Changing a nanobody against a Gemella pentapeptide repeat protein, step by step

The starting design was a 126-residue nanobody modelled against a pentapeptide repeat-containing protein from an unclassified Gemella, possibly just one domain of it. It held the target's C-terminal helix against its framework and CDRs, with CDR3 reaching onto the neighbouring repeats. All structures here were computed, as was every judgement of whether a change helped, hurt or preserved binding; nothing was measured.

Target sequence: MSQTELNEMIEKHRLWLNNEVGGVRLNLSGAYLSDADLRYANLSDANLSDANLRYANLRNADLNYANLRYVKAIAFIEYMAKDYDEKH

Starting nanobody: QVQLVESGGGLVQAGDSLRLSCAASGRTDSIILVAWFRQAPGKEREFVAAIWWSDGDTYYADSVRGRFTISKDNAKNTVNLRMNSLKSEDTAIYYCAALTNERNERTGRNELQVYWGQGTQVTVSS

This is the structural model for those sequences.
């Protein structure tokens, strides 16, 4: 899936969150999102189950109530390591 | 707004075992993942182990796999690191960290945040 396609899906998700015409809840279950740019994305209530998020840029993303079942922790471990370096 | 307090560090001999604890308080319902990192003087920090807050799934650095065990005590909001077969190379300050997704009051959005404990020293003499 291209970044352009991902951005379009995220925009439809934004419409869905706001009850606007054309809204579609984001479903990226099992998606290959390695290296995806997800900065500032509103992923609240999205289905990301079993997604590959390694090397994705999640800076300032909102994951509230997102389905993260079976997502491997490596992407989040890398996020935390970067945070260590910025604060120490 | 999560507070973390590490305990259990100390001076031990090579081959010994040690158990570190990380007690979490505050908005612990926002925690996604807890991890241990370590840093020895003059070296870069190193990931050690992590545990998924929701289901307890675990991850380990290759350097500690088979020797260290991370676990979560659900009743006490505490994460433990059992360290067996300690080596001098394990000497470091060990830091507990929590990754949360919680509201940023300035932006009004939920954002990923990382909270760090102050660290606990582990020294392994040969």
């Amino acid at each position: 899936m291209s970044q352009t396609e991902l951005n379009e899906m995220i925009e439809k998700h934004r419409l869905w969150l706001n009850n606007e015409v054309g809204g579609v809840r984001l479903n990226l279950s099992g998606a290959y999102l390695s290296d995806a740019d997800l900065r500032y994305a509103n992923l609240s209530d999205a289905n990301l189950s079993d997604a590959n998020l390694r090397y994705a840029n999640l800076r300032n993303a909102d994951l509230n109530y997102a389905n993260l079942r079976y997502v491997k922790a490596i992407a989040f471990i890398e996020y935390m390591a970067k945070d260590y370096d910025e604060k120490h | 707004q999560v507070q973390l307090v590490e305990s259990g560090g100390g001076l031990v001999q090579a081959g010994d075992s040690l158990r570190l604890s990380c007690a979490a308080s505050g908005r612990t319902d926002s925690i996604i993942l807890v991890a241990w990192f370590r840093q020895a003087p003059g070296k870069e920090r190193e990931f050690v182990a992590a545990i998924w807050w929701s289901d307890g799934d675990t991850y380990y650095a290759d350097s500690v796999r088979g020797r260290f065990t991370i676990s979560k005590d659900n009743a006490k909001n505490t994460v433990n690191l059992r360290m067996n077969s300690l080596k001098s190379e394990d000497t470091a300050i060990y830091y507990c960290a929590a990754l949360t997704n919680e509201r940023n009051e300035r932006t009004g959005r939920n954002e990923l945040q990382v909270y760090w404990g102050q660290g606990t020293q582990v020294t392994v003499s040969s």

Numbering runs sequentially along each chain, with no antibody scheme. The binder's L33, A35, F37, F47, A50, W52, Y59 and L99 formed a mostly hydrophobic bed for the target's A73, F76, I77, Y79, M80 and A81. Further along, the binder's Q39, R45, Y95 and W116 surrounded target Y84, and R45 made a salt bridge with target D85. In CDR3, N101 hydrogen bonded to the backbone of target L63, and R109 to that of Y40 and N60. Each step changed the binder, starting from the best design so far.

The first step combined L33F, W52L and Y59D, and in the model it left the binder worse at binding the target. F33 kept the leucine's contacts with target A73 and F76, but in CDR2, L52 no longer rested on that pair and D59 gave up the tyrosine's packing on A73 and I77. Losing both aromatic surfaces may have been the cost, though the changes could not be separated.

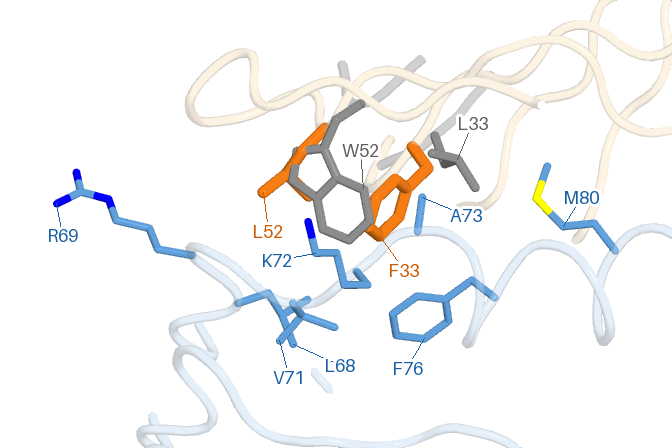
L33F and W52L near target A73 and F76, with old side chains gray, new ones orange and target residues blue. The close-ups each come from a single predicted structure, whose polar contacts are dashed; only those that persist from model to model count as bonds in the text.

In the L33A, Y59D and L99F variant, the predicted interaction was greatly weakened. No reliable pose emerged, so I could only reason from the old contacts. Alanine offered less surface to target A73 and F76, aspartate put a charge by I77, and phenylalanine added bulk where L99 already met F76, Y79 and M80.

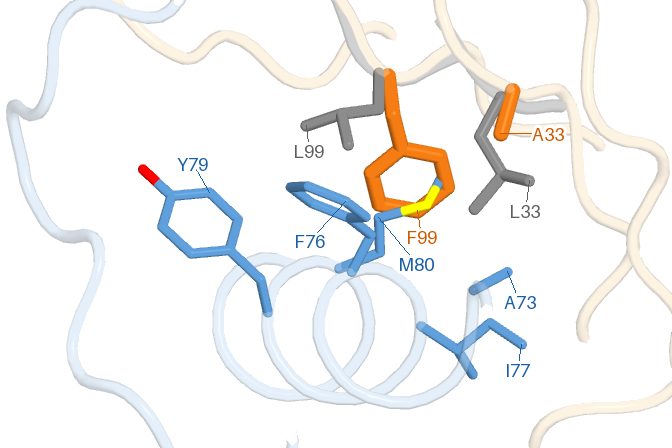
L99F and L33A laid onto the earlier pose, beside target F76, Y79 and M80.

After A50G, Y59S and R109L, the predicted affinity was far lower, and the model could not place the binder with confidence. Binder A50 and Y59 had both touched target I77, so shrinking them plausibly left it poorly covered. Leucine also could not reproduce R109's hydrogen bonds to the target backbone at Y40 and N60.

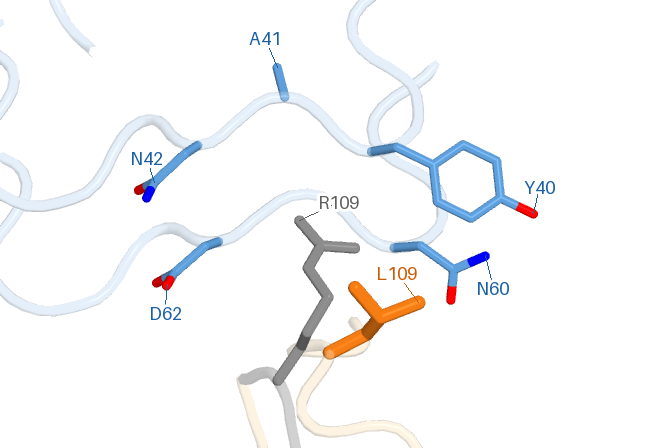
R109L near target Y40, N42 and N60.

Y59W alone appeared to have little effect on predicted binding, and it was not kept. The tyrosine had lain against target A73 and I77, while the tryptophan lay against K72 and A73. This CDR2 position apparently accepted another aromatic ring, trading one contact for another.

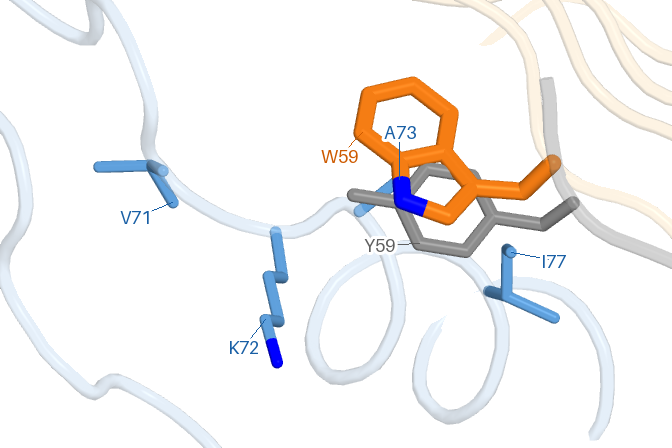
Y59W with target K72, A73 and I77.

Versus the best design so far, still the starting one, A50V with Y59M and L99F was predicted to bind far worse. There was no trustworthy structure to inspect. Valine at binder position 50 might have crowded target I77, and phenylalanine at 99 might have crowded the helix around F76 and M80. Keeping the side chains hydrophobic was evidently not enough.

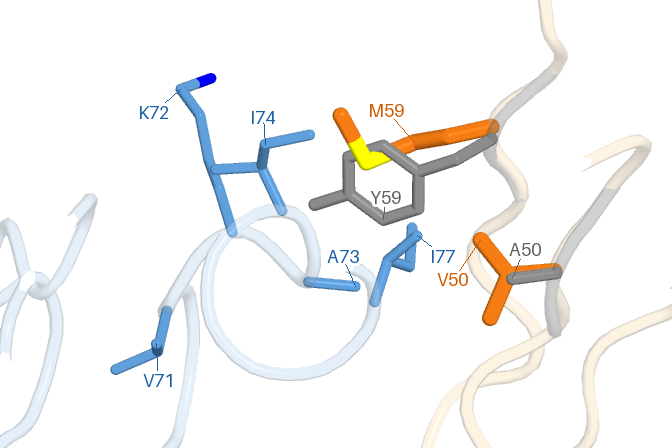
Y59M and A50V laid onto the earlier pose, near target A73, I74 and I77.

The way I saw it, Y59W with N101E and L112Q was close to a non-event for predicted binding, and it was dropped. The pose did shift. Binder N101 had bonded to the target backbone at L63, whereas E101 bonded at L68 and R69. Q112 exchanged the leucine's packing on target L58, L63 and Y79 for contact with L68 and a bond to the A66 backbone, and W59 met Y55, I74 and I77. Polar side chains finding backbone partners in this loop may have offset what was lost.

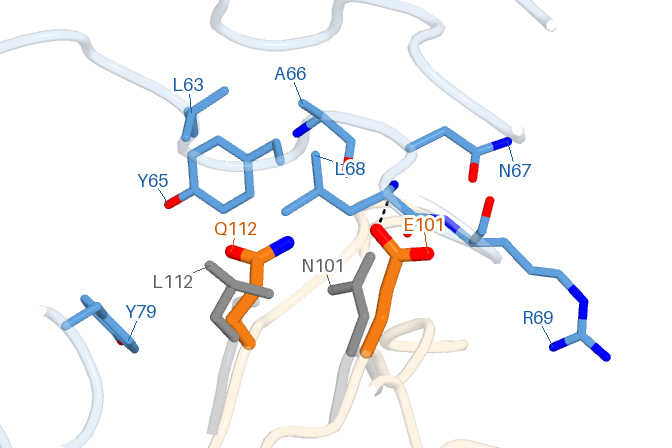
N101E and L112Q near target L63, A66, L68 and R69, with the old binder laid onto the new pose.

In the model, W52M, L99W and R109H together left the binder much worse at binding the target, with no dependable pose. They removed the ring that met target A73 and F76, shortened the side chain that reached Y40 and N60, and put a large indole against the helix. Both phenylalanine and tryptophan at binder position 99 had now fared badly, suggesting limited room, but neither was tried alone.

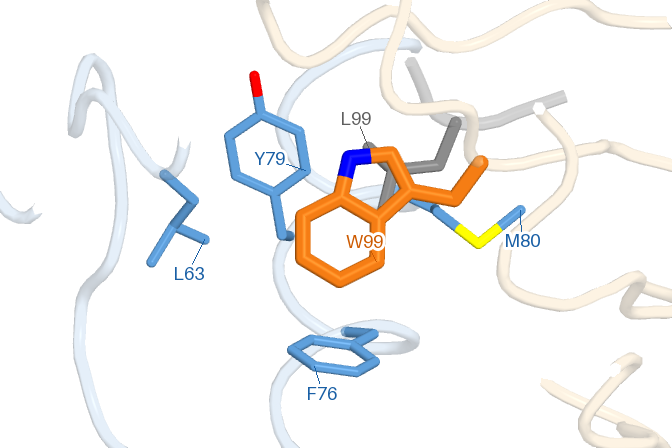
L99W beside target F76, Y79 and M80.

In the L33Q variant, the predicted interaction was weakened. The CDR1 leucine had touched target A73 and F76, while glutamine touched A73 and M80. Binder Q39 also lost its hold on target Y84. My reading was that a polar amide was a poorer partner for this greasy stretch of helix.

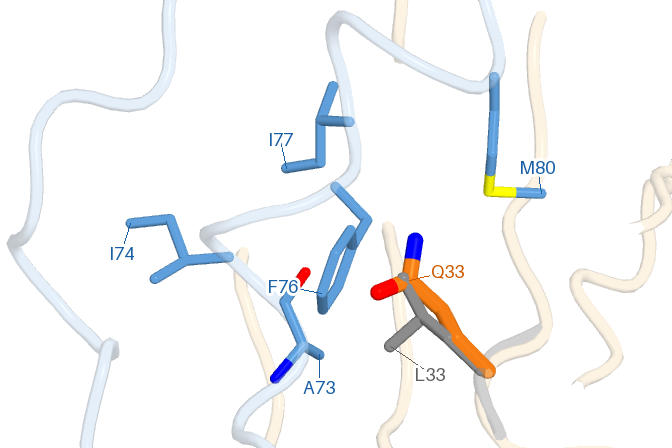
L33Q near target A73, F76 and M80, with the old binder laid onto the new pose.

After L33Y, A35K and V114K, the expected affinity was far lower, and the complex could not be modelled reliably. Binder A35 and V114 had both touched target M80, with V114 also against Y79 and D83. Long, charged lysines were probably expensive to bury there, even with D83 nearby, although the tyrosine could also have contributed.

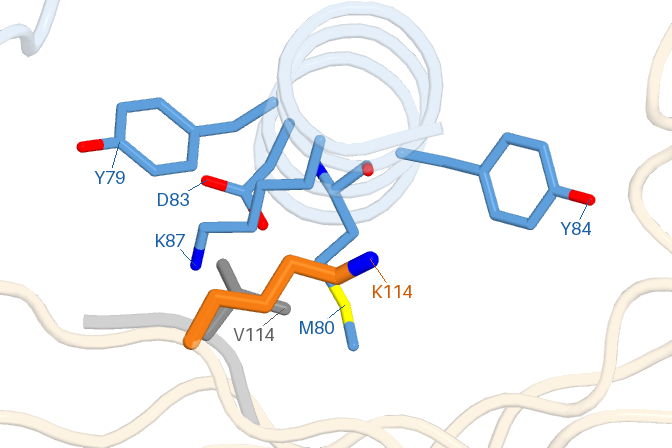
V114K laid onto the earlier pose, near target Y79, M80 and D83.

E111P appeared to improve predicted binding, and it became the best design so far. The CDR3 glutamate had only grazed target N60 and A61, whereas proline settled against N60. Next door, binder N110 gained a backbone hydrogen bond to target D62, and R109 gained contact with N42. Proline restricts the backbone, so it may have steadied CDR3 in a useful shape. Binder Q39 let go of target Y84 here too, so that loss was not necessarily harmful.

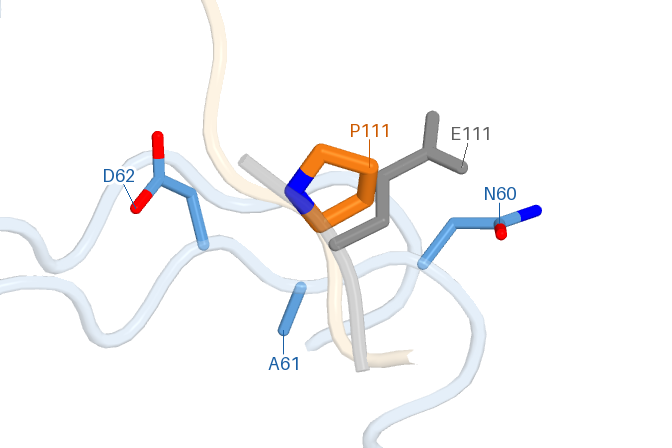
E111P with target N60, A61 and D62.

Versus that proline design, R103P with R106D and N110L was predicted to bind better, and all three were carried forward. Binder positions 103 and 106 had no steady target contact before or after. N110 had bonded to target D62 and touched N64; in a shifted pose, L110 paired backbone to backbone with Y65 and rested on N67. CDR1 gained hydrophobic contacts, I32 with target L68 and F76 and L33 with M80, while binder W52 left F76 and P111 left N60. It was tempting to credit the leucine, but the other two changes could have altered the loop's shape or charge just as usefully.

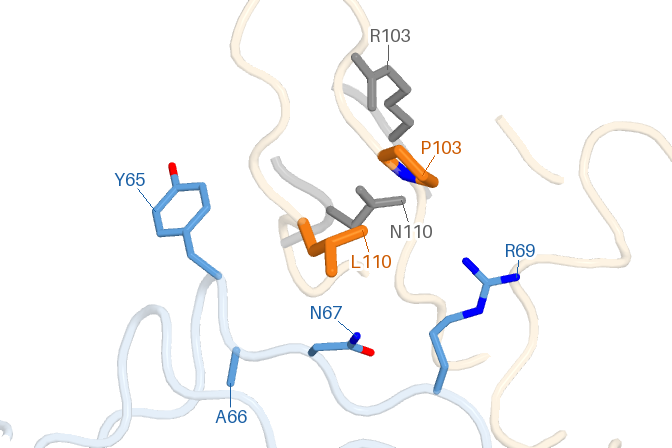
N110L and R103P with target Y65, A66 and N67, with the old binder laid onto the new pose.

The way I saw it, L110F was a loss for predicted binding. Phenylalanine still touched target N67 and reached R69, but the backbone pairing with Y65 was gone. The larger ring may have pushed CDR3 out of the alignment that bond needed.

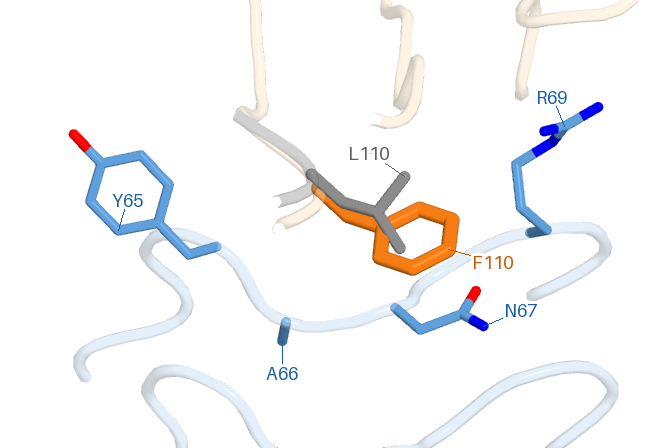
L110F beside target Y65, N67 and R69.

In the model, T58G left the binder about as good at binding the target as before, and it was not adopted. The CDR2 threonine had made a backbone hydrogen bond to target R54, which glycine only brushed. Meanwhile binder W52 picked up contact with R54, and D57 with K72, perhaps making up the difference.

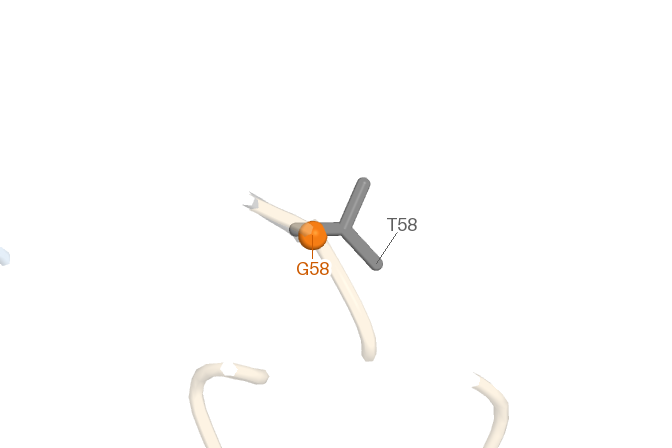
T58G, with no target residue close enough to be drawn.

In the A35I variant, the predicted interaction was roughly preserved, so alanine stayed. Both side chains touched target M80, and binder R45 lost its contact with target A81. There seemed to be room for a larger hydrophobic residue, but no reward for it.

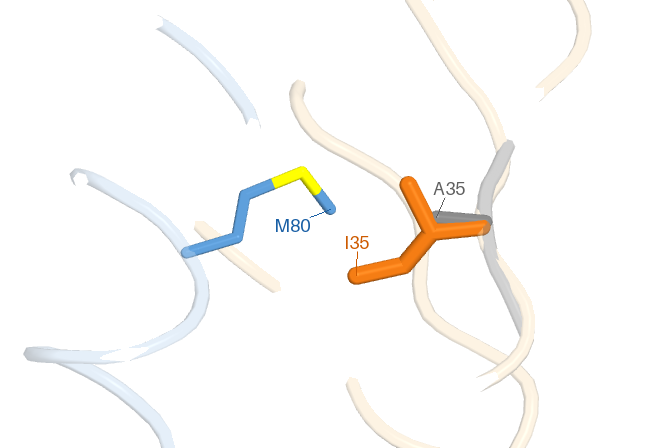
A35I against target M80.

After I32M, D57E and L110V, the predicted affinity was far lower. Binder M32 still met target L68 and F76, and E57 kept the salt bridges to R54 and K72. V110, however, lost the backbone pairing with target Y65 and the packing on N67, and binder N101 lost its bond to the A66 backbone. That pointed toward the valine, whose branch close to the backbone may have fitted poorly, but it was not tested alone.

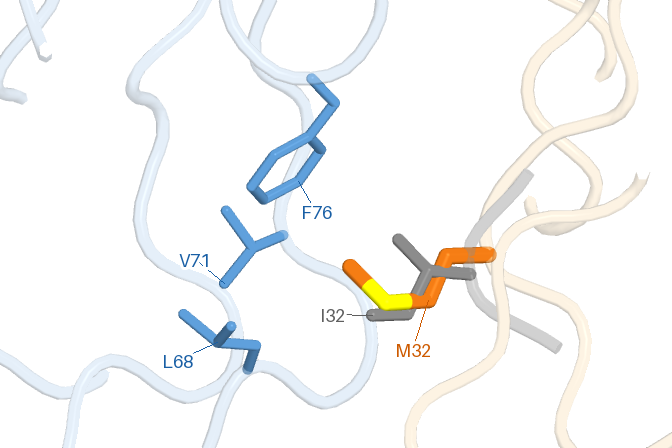
I32M near target L68, V71 and F76.

N101L appeared to impair predicted binding severely. Leucine still lay against target L68 and R69, but could not make the asparagine's hydrogen bonds to the backbone of A66 and L68. Binder I32 also lost target L68, and W52 lost I74. Since the two side chains are similar in size, the amide was probably what anchored this loop.

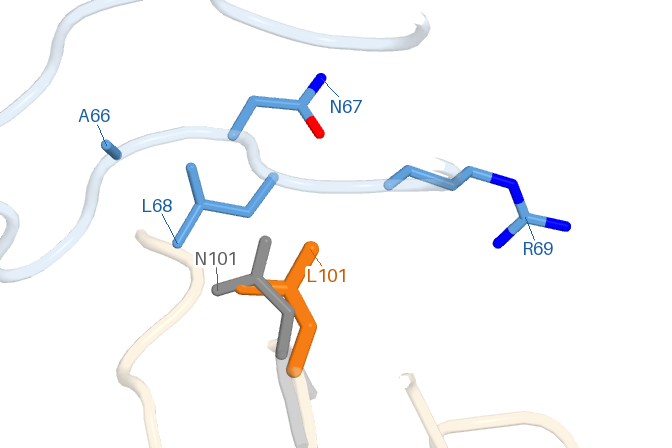
N101L with target A66, L68 and R69.

The best design overall carried R103P, R106D, N110L and E111P, all in CDR3. It was predicted to bind far better than the start, with a confidently modelled interface.

Final nanobody: QVQLVESGGGLVQAGDSLRLSCAASGRTDSIILVAWFRQAPGKEREFVAAIWWSDGDTYYADSVRGRFTISKDNAKNTVNLRMNSLKSEDTAIYYCAALTNEPNEDTGRLPLQVYWGQGTQVTVSS

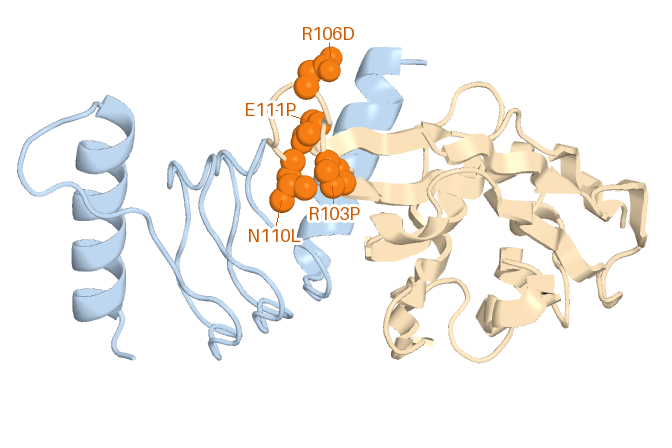
The whole final complex, with the target pale blue, the binder pale orange and the side chains that differ from the start as orange spheres.

For this target, the predictions favored hydrophobic cover on the helix at F76, I77, Y79 and M80, supplied by binder I32, L33, A35, F37, F47, Y59, L99 and V114. Leucine suited 33, alanine or isoleucine suited 35, and tyrosine or tryptophan suited 59. At the helix's far end, binder Q39, R45, Y95 and W116 enclosed target Y84, with R45 also pairing with D85.

On the target's loop from N64 to R69, they favored backbone hydrogen bonding, with a polar side chain such as asparagine at binder 101, leucine at 110 and proline at 111. The final model also placed binder D55 and D57 by target K72, D57 by R54, and R109 by D45, though those salt bridges were never tested individually.

The clearest things to avoid were glutamine at binder 33, leucine at 101 and phenylalanine at 110. Aromatics at 99, non-aromatics at 59, lysines beside target M80 and valine at 110 also looked unfavorable, but only in combination with other changes.